The target is molybdopterin-guanine dinucleotide biosynthesis protein B from Bacteroidota, or possibly one domain of it.

Target sequence: MNKVIGLWGVASTGKTTTLNLLIDLLEVATTDCPMPTPQPERVERRKAFIYNGFKIGIATGGDTDDIVKENCAFFDDEKCDIVFSATRKRYDSGSHIELTNYAERFGLSVTWIEKDTDTTSRTKYIVNLQQALDLLDMI

Starting binder sequence: MSRRFKILLALIERFAQSDDPDEVAALGTLIKKAAERSDEMSPEEVREVERRFEEELRRRRRR

Backbone model:
């Protein structure tokens, strides 16, 4: 395990959509496929890739601690080197604490990324795709 | 072919095929920004991205 990345924000801020776009970008980068049609909202996926010599794990859901536990089990099963999970930012025993505990098992701290929600001059689609491209650049 | 180049070509293809004006505007902005910031592409790959993007912009003005 080299890096644990948490995309955090309140519910319905586009975390799942952004991480689905990251999956789609990795599909394009690792295969000869065209850019997929965007996933319907609320579609949650877990996927792994080989990219830049790393095993990359992406889990698009993370609103509860149970979901994050499932994400971490997926990352363990896939033997990931770099992982992305959504979480909420709450102080109680929640999704963000569960991901923090996961990273600590490897002697790591979570790299926290706040969901970009600034739509004053950009549509939600461009905000989410821009952030997905930024996340891709962290690999 | 670099992986960044593959991604940008895929975004240009989606830009060309989209009938949603908001998606078209968003993709156009992102393609320009991503091409300017990439150090993963050769100068020839950058020029090809720019050429294909400009071609699709010209085709849209004719619709």
């Amino acid at each position: 395990m080299n890096k644990v990345i948490g995309l955090w924000g309140v519910a319905s801020t586009g975390k799942t959509t952004t991480l689905n776009l990251l999956i789609d970008l990795l599909e394009v980068a690792t295969t000869d496929c065209p850019m997929p049609t965007p996933q319907p909202e609320r579609v949650e996926r877990r996927k792994a890739f080989i990219y830049n010599g790393f095993k990359i794990g992406i889990a698009t859901g993370g609103d509860t601690d149970d979901i994050v536990k499932e994400n971490c089990a997926f990352f363990d099963d896939e033997k990931c080197d770099i992982v992305f999970s959504a979480t909420r930012k709450r102080y109680d025993s929640g999704s963000h604490i569960e991901l923090t505990n996961y990273a600590e098992r490897f002697g790591l701290s979570v790299t926290w990324i706040e969901k970009d929600t600034d739509t004053t001059s950009r549509t939600k689609y461009i905000v989410n795709l821009q952030q997905a491209l930024d996340l891709l650049d962290m690999i | 072919m670099s992986r960044r180049f593959k991604i940008l070509l895929a975004l240009i293809e989606r830009f060309a095929q989209s009938d949603d004006p908001d998606e078209v505007a968003a993709l156009g902005t992102l393609i320009k920004k991503a091409a300017e910031r990439s150090d993963e592409m050769s100068p020839e790959e950058v020029r090809e991205v720019e050429r294909r993007f400009e071609e699709e912009l010209r085709r849209r003005r004719r619709r």

Every structure and binding outcome here is a prediction drawn from a modeled interface, not a measurement.

## Variant 1: L11V, E23R, K33H

In the binder's first helix, L11 rests against target M35. In its second, E23 lies on target Y125 and K33 grazes target Q130. The model predicts impaired binding for the three swaps together. It finds no reliable placement for the variant, and no single swap can be blamed. The starting binder remains the working design.

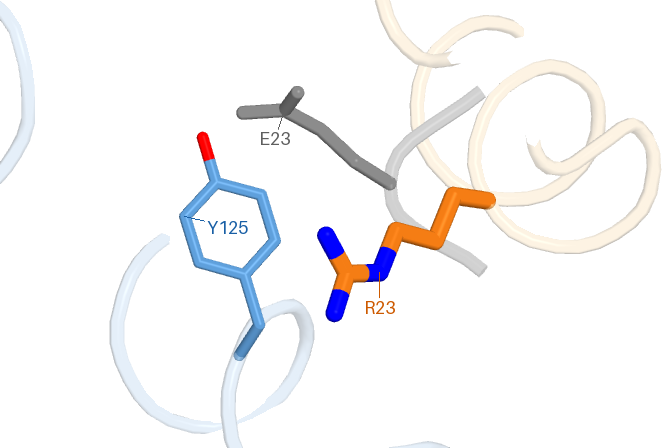
E23R near target Y125, with the variant laid onto the earlier design's pose, the old side chain gray, the new one orange and target residues blue. Each close-up shows one of several predicted models, with close polar atoms joined by dashes; a bond that most other predictions lack is treated as absent in the text.

## Variant 2: A10G, A26R

Binder A10, in helix 1, meets target V28, and A26, in helix 2, meets target Y125 and I126. The pair probably makes a worse binder and is dropped. Its docking is uncertain: glycine may loosen the helix, or arginine may crowd a spot suited to alanine.

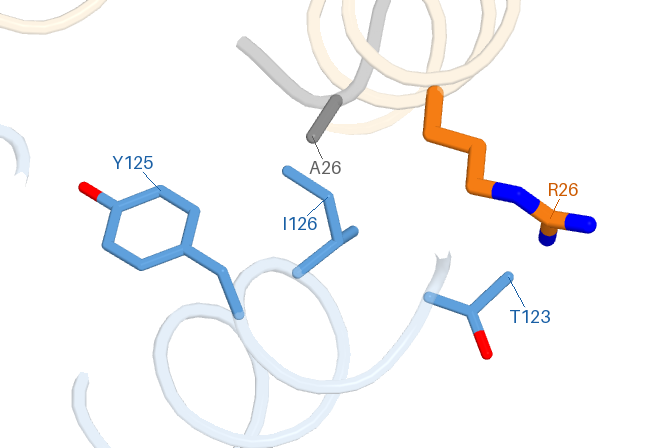
A26R with target T123, Y125 and I126.

## Variant 3: L11P

Proline replaces the binder leucine that touches target M35. As far as predicted binding goes, the swap is detrimental, and it is not kept. No clear pose emerges. Proline lacks a backbone NH for hydrogen bonding and likely distorts helix 1.

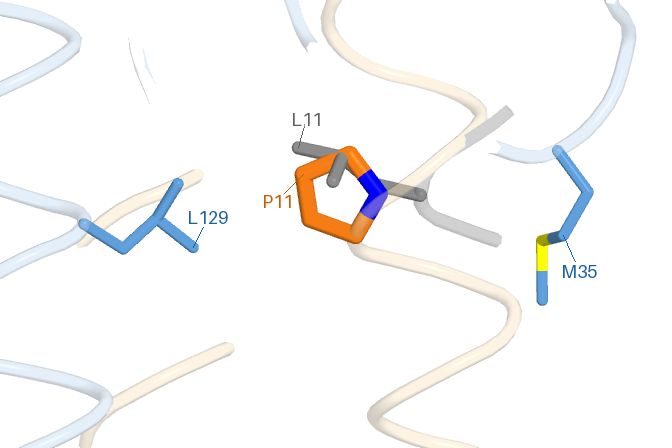
L11P with target M35 and L129.

## Variant 4: E23K

The charge is reversed at binder E23, which lies against target Y125. The computed outcome is a steep decline in binding, so glutamate stays. The model cannot place this variant with confidence. Positive charge may be unwelcome here, which would also fit variant 1, though the contacts do not show why.

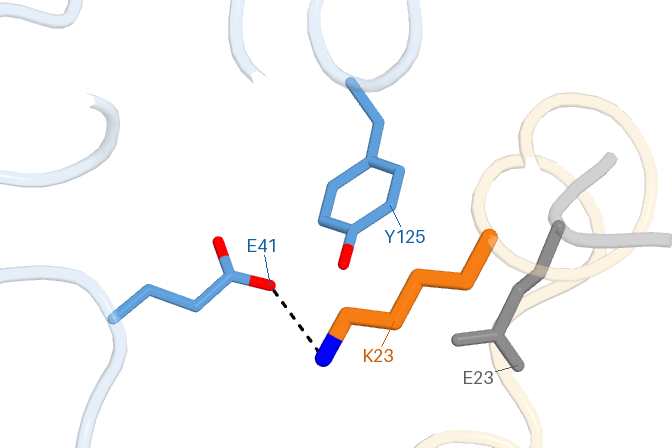
E23K with target E41 and Y125.

## Variant 5: K6F

Binder K6, in helix 1, forms a salt bridge with D32 in a target loop. With phenylalanine there, predicted affinity falls below that of the working design, which stands. The pose is unresolved, plausibly because an uncharged ring cannot pair with the aspartate.

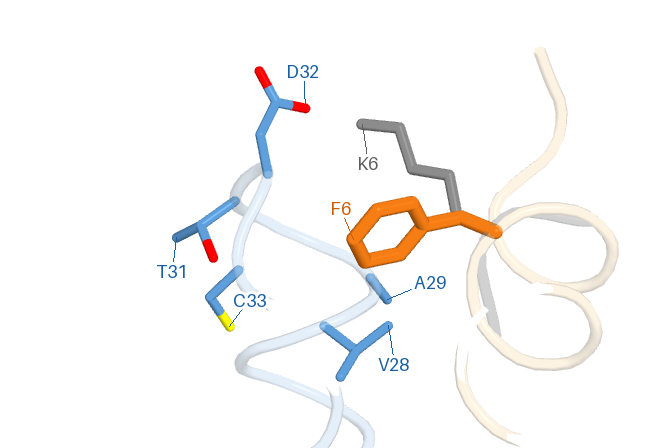
K6F, laid onto the earlier design's pose, with target V28, A29, T31, D32 and C33.

## Variant 6: L11F

An aromatic ring takes the place of binder L11, beside target M35. The model reports impaired binding, and leucine is retained. No dependable complex is found. Both side chains are hydrophobic, so the ring's size or shape is the likelier problem.

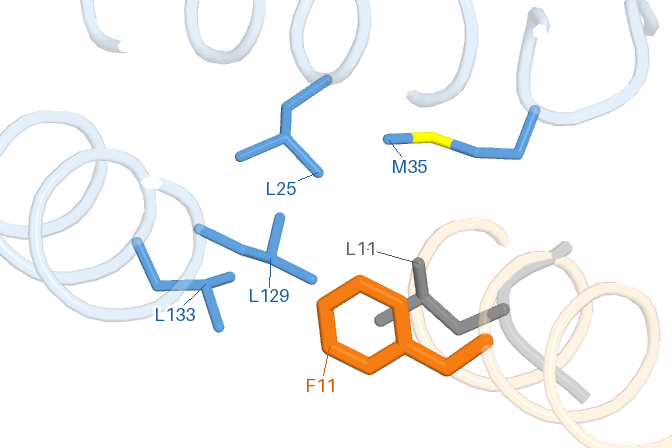
L11F with target L25, M35, L129 and L133.

## Variant 7: K33Y

Binder K33 only brushes target Q130. Tyrosine here is probably a neutral change and is not adopted. It donates or accepts a hydrogen bond with target D134, but an exposed bond competes with water and may add little.

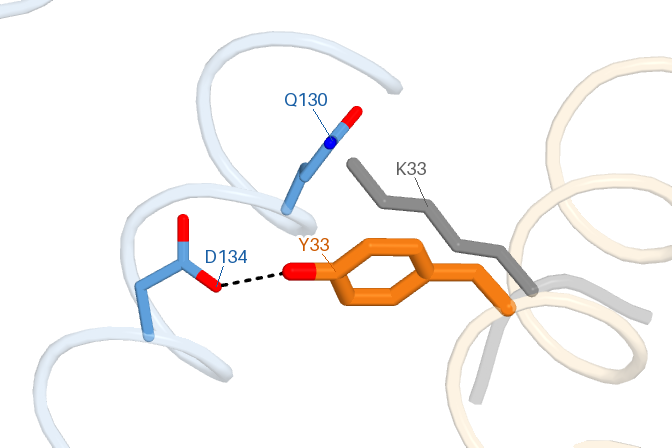
K33Y with target Q130 and D134.

## Variant 8: I7M

Binder I7, in helix 1, sits against A29 on a target helix. For modeled binding, methionine is detrimental, and the working design is unchanged. The variant has no settled pose. A longer, more flexible chain may fit this spot less snugly than branched isoleucine.

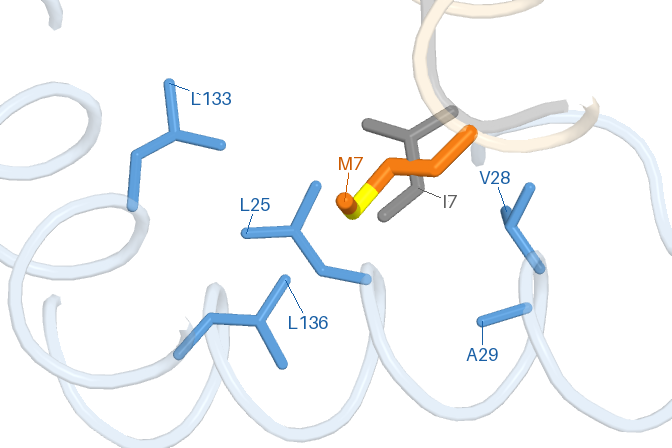
I7M with target L25, V28, A29, L133 and L136.

## Variant 9: I7K

The same binder isoleucine, next to target A29, becomes lysine. The predicted result is a large decline in binding, and the swap is discarded. Docking is again uncertain. Burying a charge among nonpolar residues is costly, which could explain why lysine fares worse than methionine.

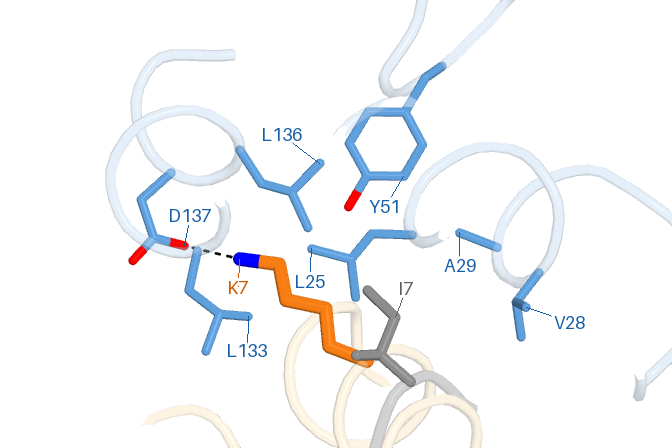
I7K with target L25, V28, A29, Y51, L133, L136 and D137.

## Variant 10: L11W

Tryptophan replaces binder L11 at its contact with target M35. Computed affinity decreases relative to the working design, so leucine stays. The model settles on no pose. As with phenylalanine, the space seems ill suited to a rigid ring.

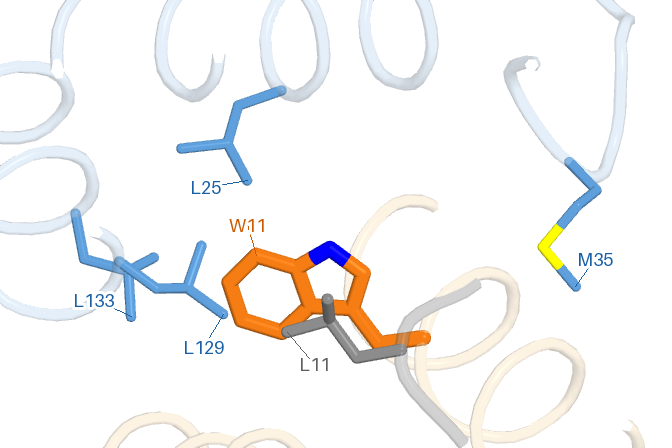
L11W with target L25, M35, L129 and L133.

## Variant 11: R4T, K6M, T29M

In binder helix 1, R4 and K6 form salt bridges with target D137 and D32, while T29 in helix 2 skims target I126. The model predicts severely impaired binding, and none of the swaps is kept. No trustworthy pose remains. Losing both charge pairs is a plausible cause, though T29M may contribute.

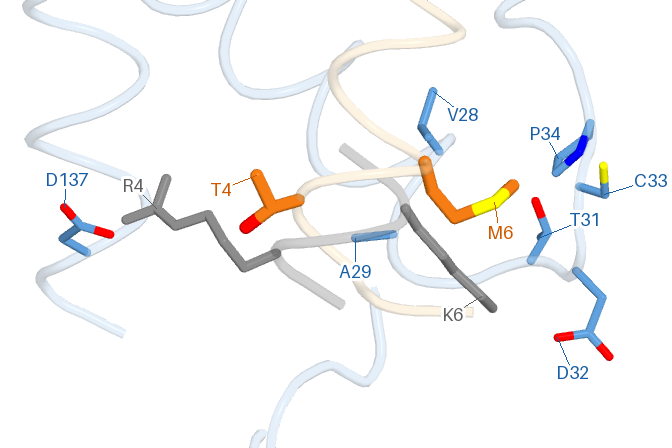
K6M and R4T with target residues including D32 and D137.

## Variant 12: R4K, E13D, K33M

Binder R4 pairs with target D137, while binder E13 (helix 1) and K33 lightly touch target P34 and Q130, respectively. The set is probably neutral and is not carried forward. K4 keeps the salt bridge, D13 has no lasting contact, and M33 still grazes target Q130. Either basic residue appears to serve at position 4.

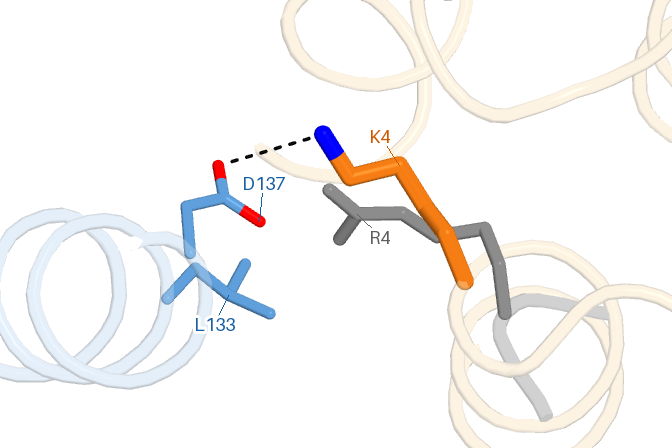
R4K with target L133 and D137.

## Variant 13: L11Y, R14Y

Binder L11 and R14, a turn apart in helix 1, lean on M35 and P38 of a target loop. In terms of predicted binding, the two tyrosines are strongly detrimental and are dropped. The binder cannot be placed reliably. Y11 fits the pattern of rings faring poorly at that position, but the share of Y14 is unknown.

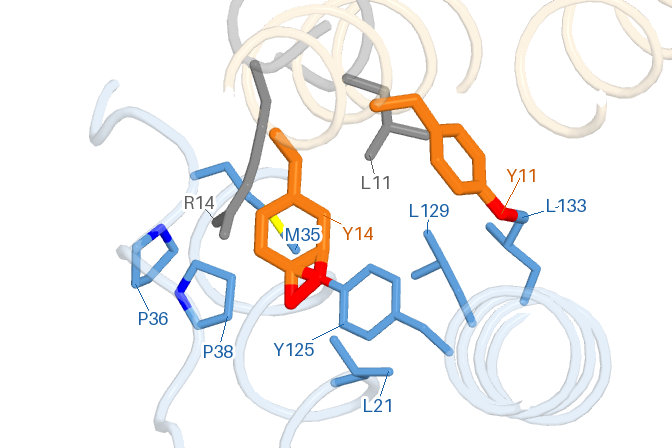
R14Y and L11Y with target residues including M35, P38, L129 and L133.

## Variant 14: R3F, R14Q, A26Y

Binder R3, early in helix 1, lies against target Y51 and hydrogen-bonds to target N52. Binder R14 touches target P38, and binder A26 meets target Y125 and I126. The modeled outcome is a sharp decline in binding, leaving the working design as it is. The pose is indeterminate. Crowding at position 26 would fit variant 2 as well, but neither variant isolates it.

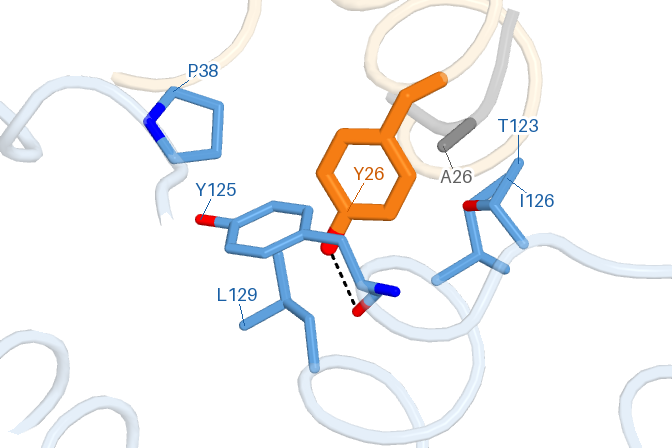
A26Y with target P38, T123, Y125, I126 and L129.

## Variant 15: R4L, K6S, I7A

Binder R4 and K6 bridge to target D137 and D32, and binder I7 contacts target A29. With all three swapped, predicted affinity falls far below that of the working design, and the variant is set aside. No convincing complex forms, perhaps because two charge pairs and much of a hydrophobic side chain disappear at once.

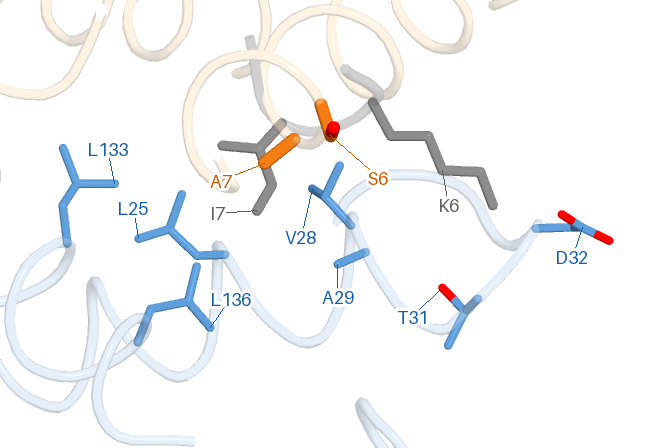
I7A and K6S with target residues including V28, A29 and D32.

## Variant 16: R14L

Leucine replaces binder R14, which rests on target P38. The model predicts improved binding, and this becomes the working design. L14 settles against target M35. Elsewhere, binder R3 and K6 gain contact with target A29 and binder L11 reaches target L133, while R3 loses its hydrogen bond to target N52. A compact nonpolar side chain likely suits this methionine- and proline-bearing loop and lets the helix seat more closely.

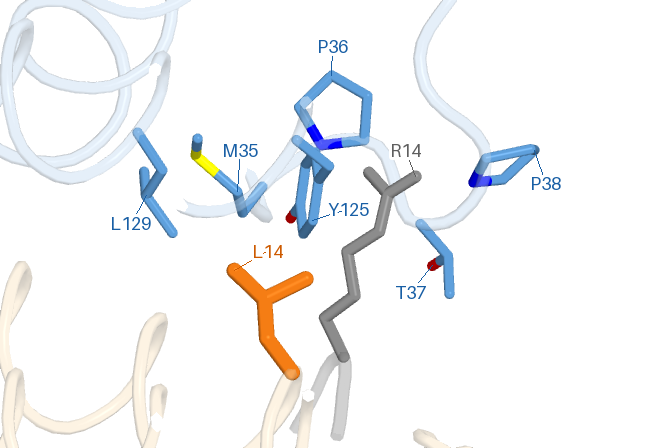
R14L with target M35, P36, T37, P38, Y125 and L129.

## Variant 17: R3M, E23I, A34R

In the working design, R3 touches target A29 and Y51, E23 touches target Y125 and I126, and A34, in helix 2, has no consistent partner. The combination is probably a better binder and becomes the working design.

M3 keeps both contacts and adds target L136, I23 keeps the glutamate's neighbors, and R34 lies along target L133 and forms a salt bridge with target D137. Binder I7 and A10 gain target L25 and M35, respectively. Binder Q17 loses a hydrogen bond to target T37, and binder R37 loses its packing against target D137. Added nonpolar contact and the new charge pair may both help, but their effects cannot be separated.

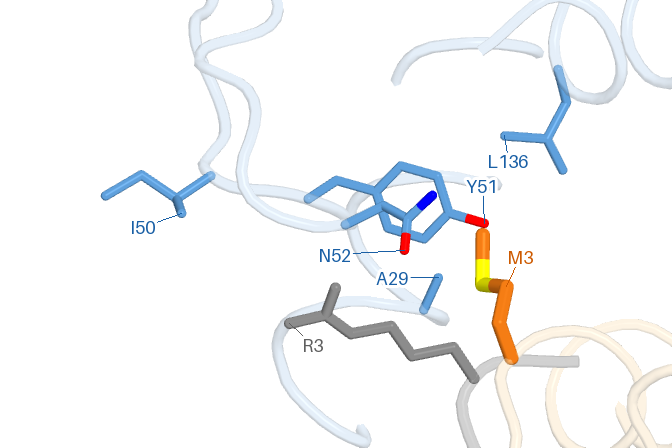
R3M with target A29, I50, Y51, N52 and L136.

## Variant 18: S18M, K33R

Neither S18, in the loop between the binder's helices, nor K33 holds a stable target contact in the working design. For predicted binding, the pair is beneficial, and both swaps are kept. M18 covers target T37 and P38, while R33 just reaches target Q130. Binder L14 gains target T37, though binder M3 and I7 lose target L136, and I7 also loses target L25. The contacts point toward methionine as the larger contributor, but it is not tested alone.

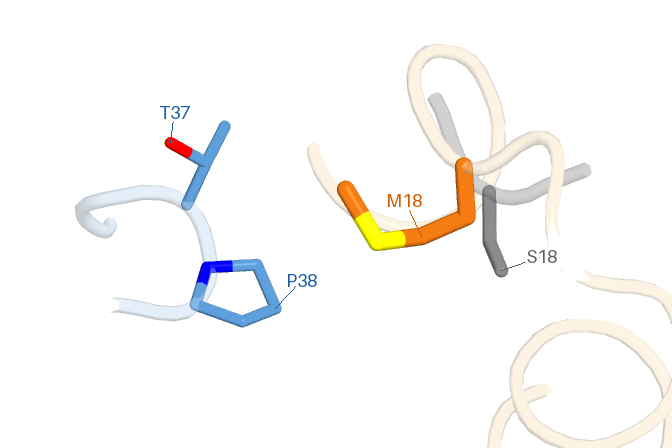
S18M with target T37 and P38.

## The resulting design

The best design overall is variant 18, carrying R3M, R14L, S18M, E23I, K33R and A34R. It is predicted to bind far better than the starting binder, with a confidently modeled interface.

Final binder sequence: MSMRFKILLALIELFAQMDDPDIVAALGTLIKRRAERSDEMSPEEVREVERRFEEELRRRRRR

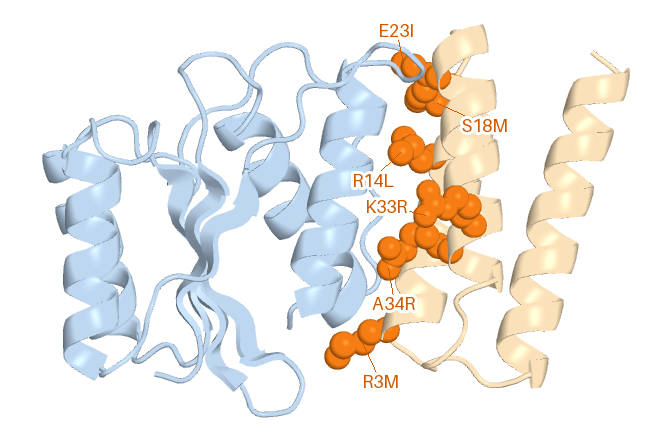
The whole final complex, with the target pale blue, the binder pale orange and side chains that differ from the start as orange spheres.

## What the target wants

The predictions favor a nonpolar core on both binder helices. In helix 1, I7 and A10 meet target A29 and V28, and L11 meets target L133. In helix 2, A26 and L27 meet target I126, and L30 spans target L129, Q130 and L133. Hydrophobic side chains also suit the margins: L14 and M18 against the target's T37 and P38 loop, M3 against target A29 and Y51, and I23 against target T123. Of these four, only L14 is tested alone.

The modeled interface also favors basic residues facing the target's aspartates: binder K6 for D32, and binder R4, R34 and R37 for D137. Binder position 33 appears tolerant.

On the binder, the predictions argue against rings or proline at 11, methionine or especially lysine at 7, lysine at 23, and removing the charge at 6. Bulky residues at 26 and uncharged ones at 4 also look unfavorable, though that evidence comes only from combined swaps.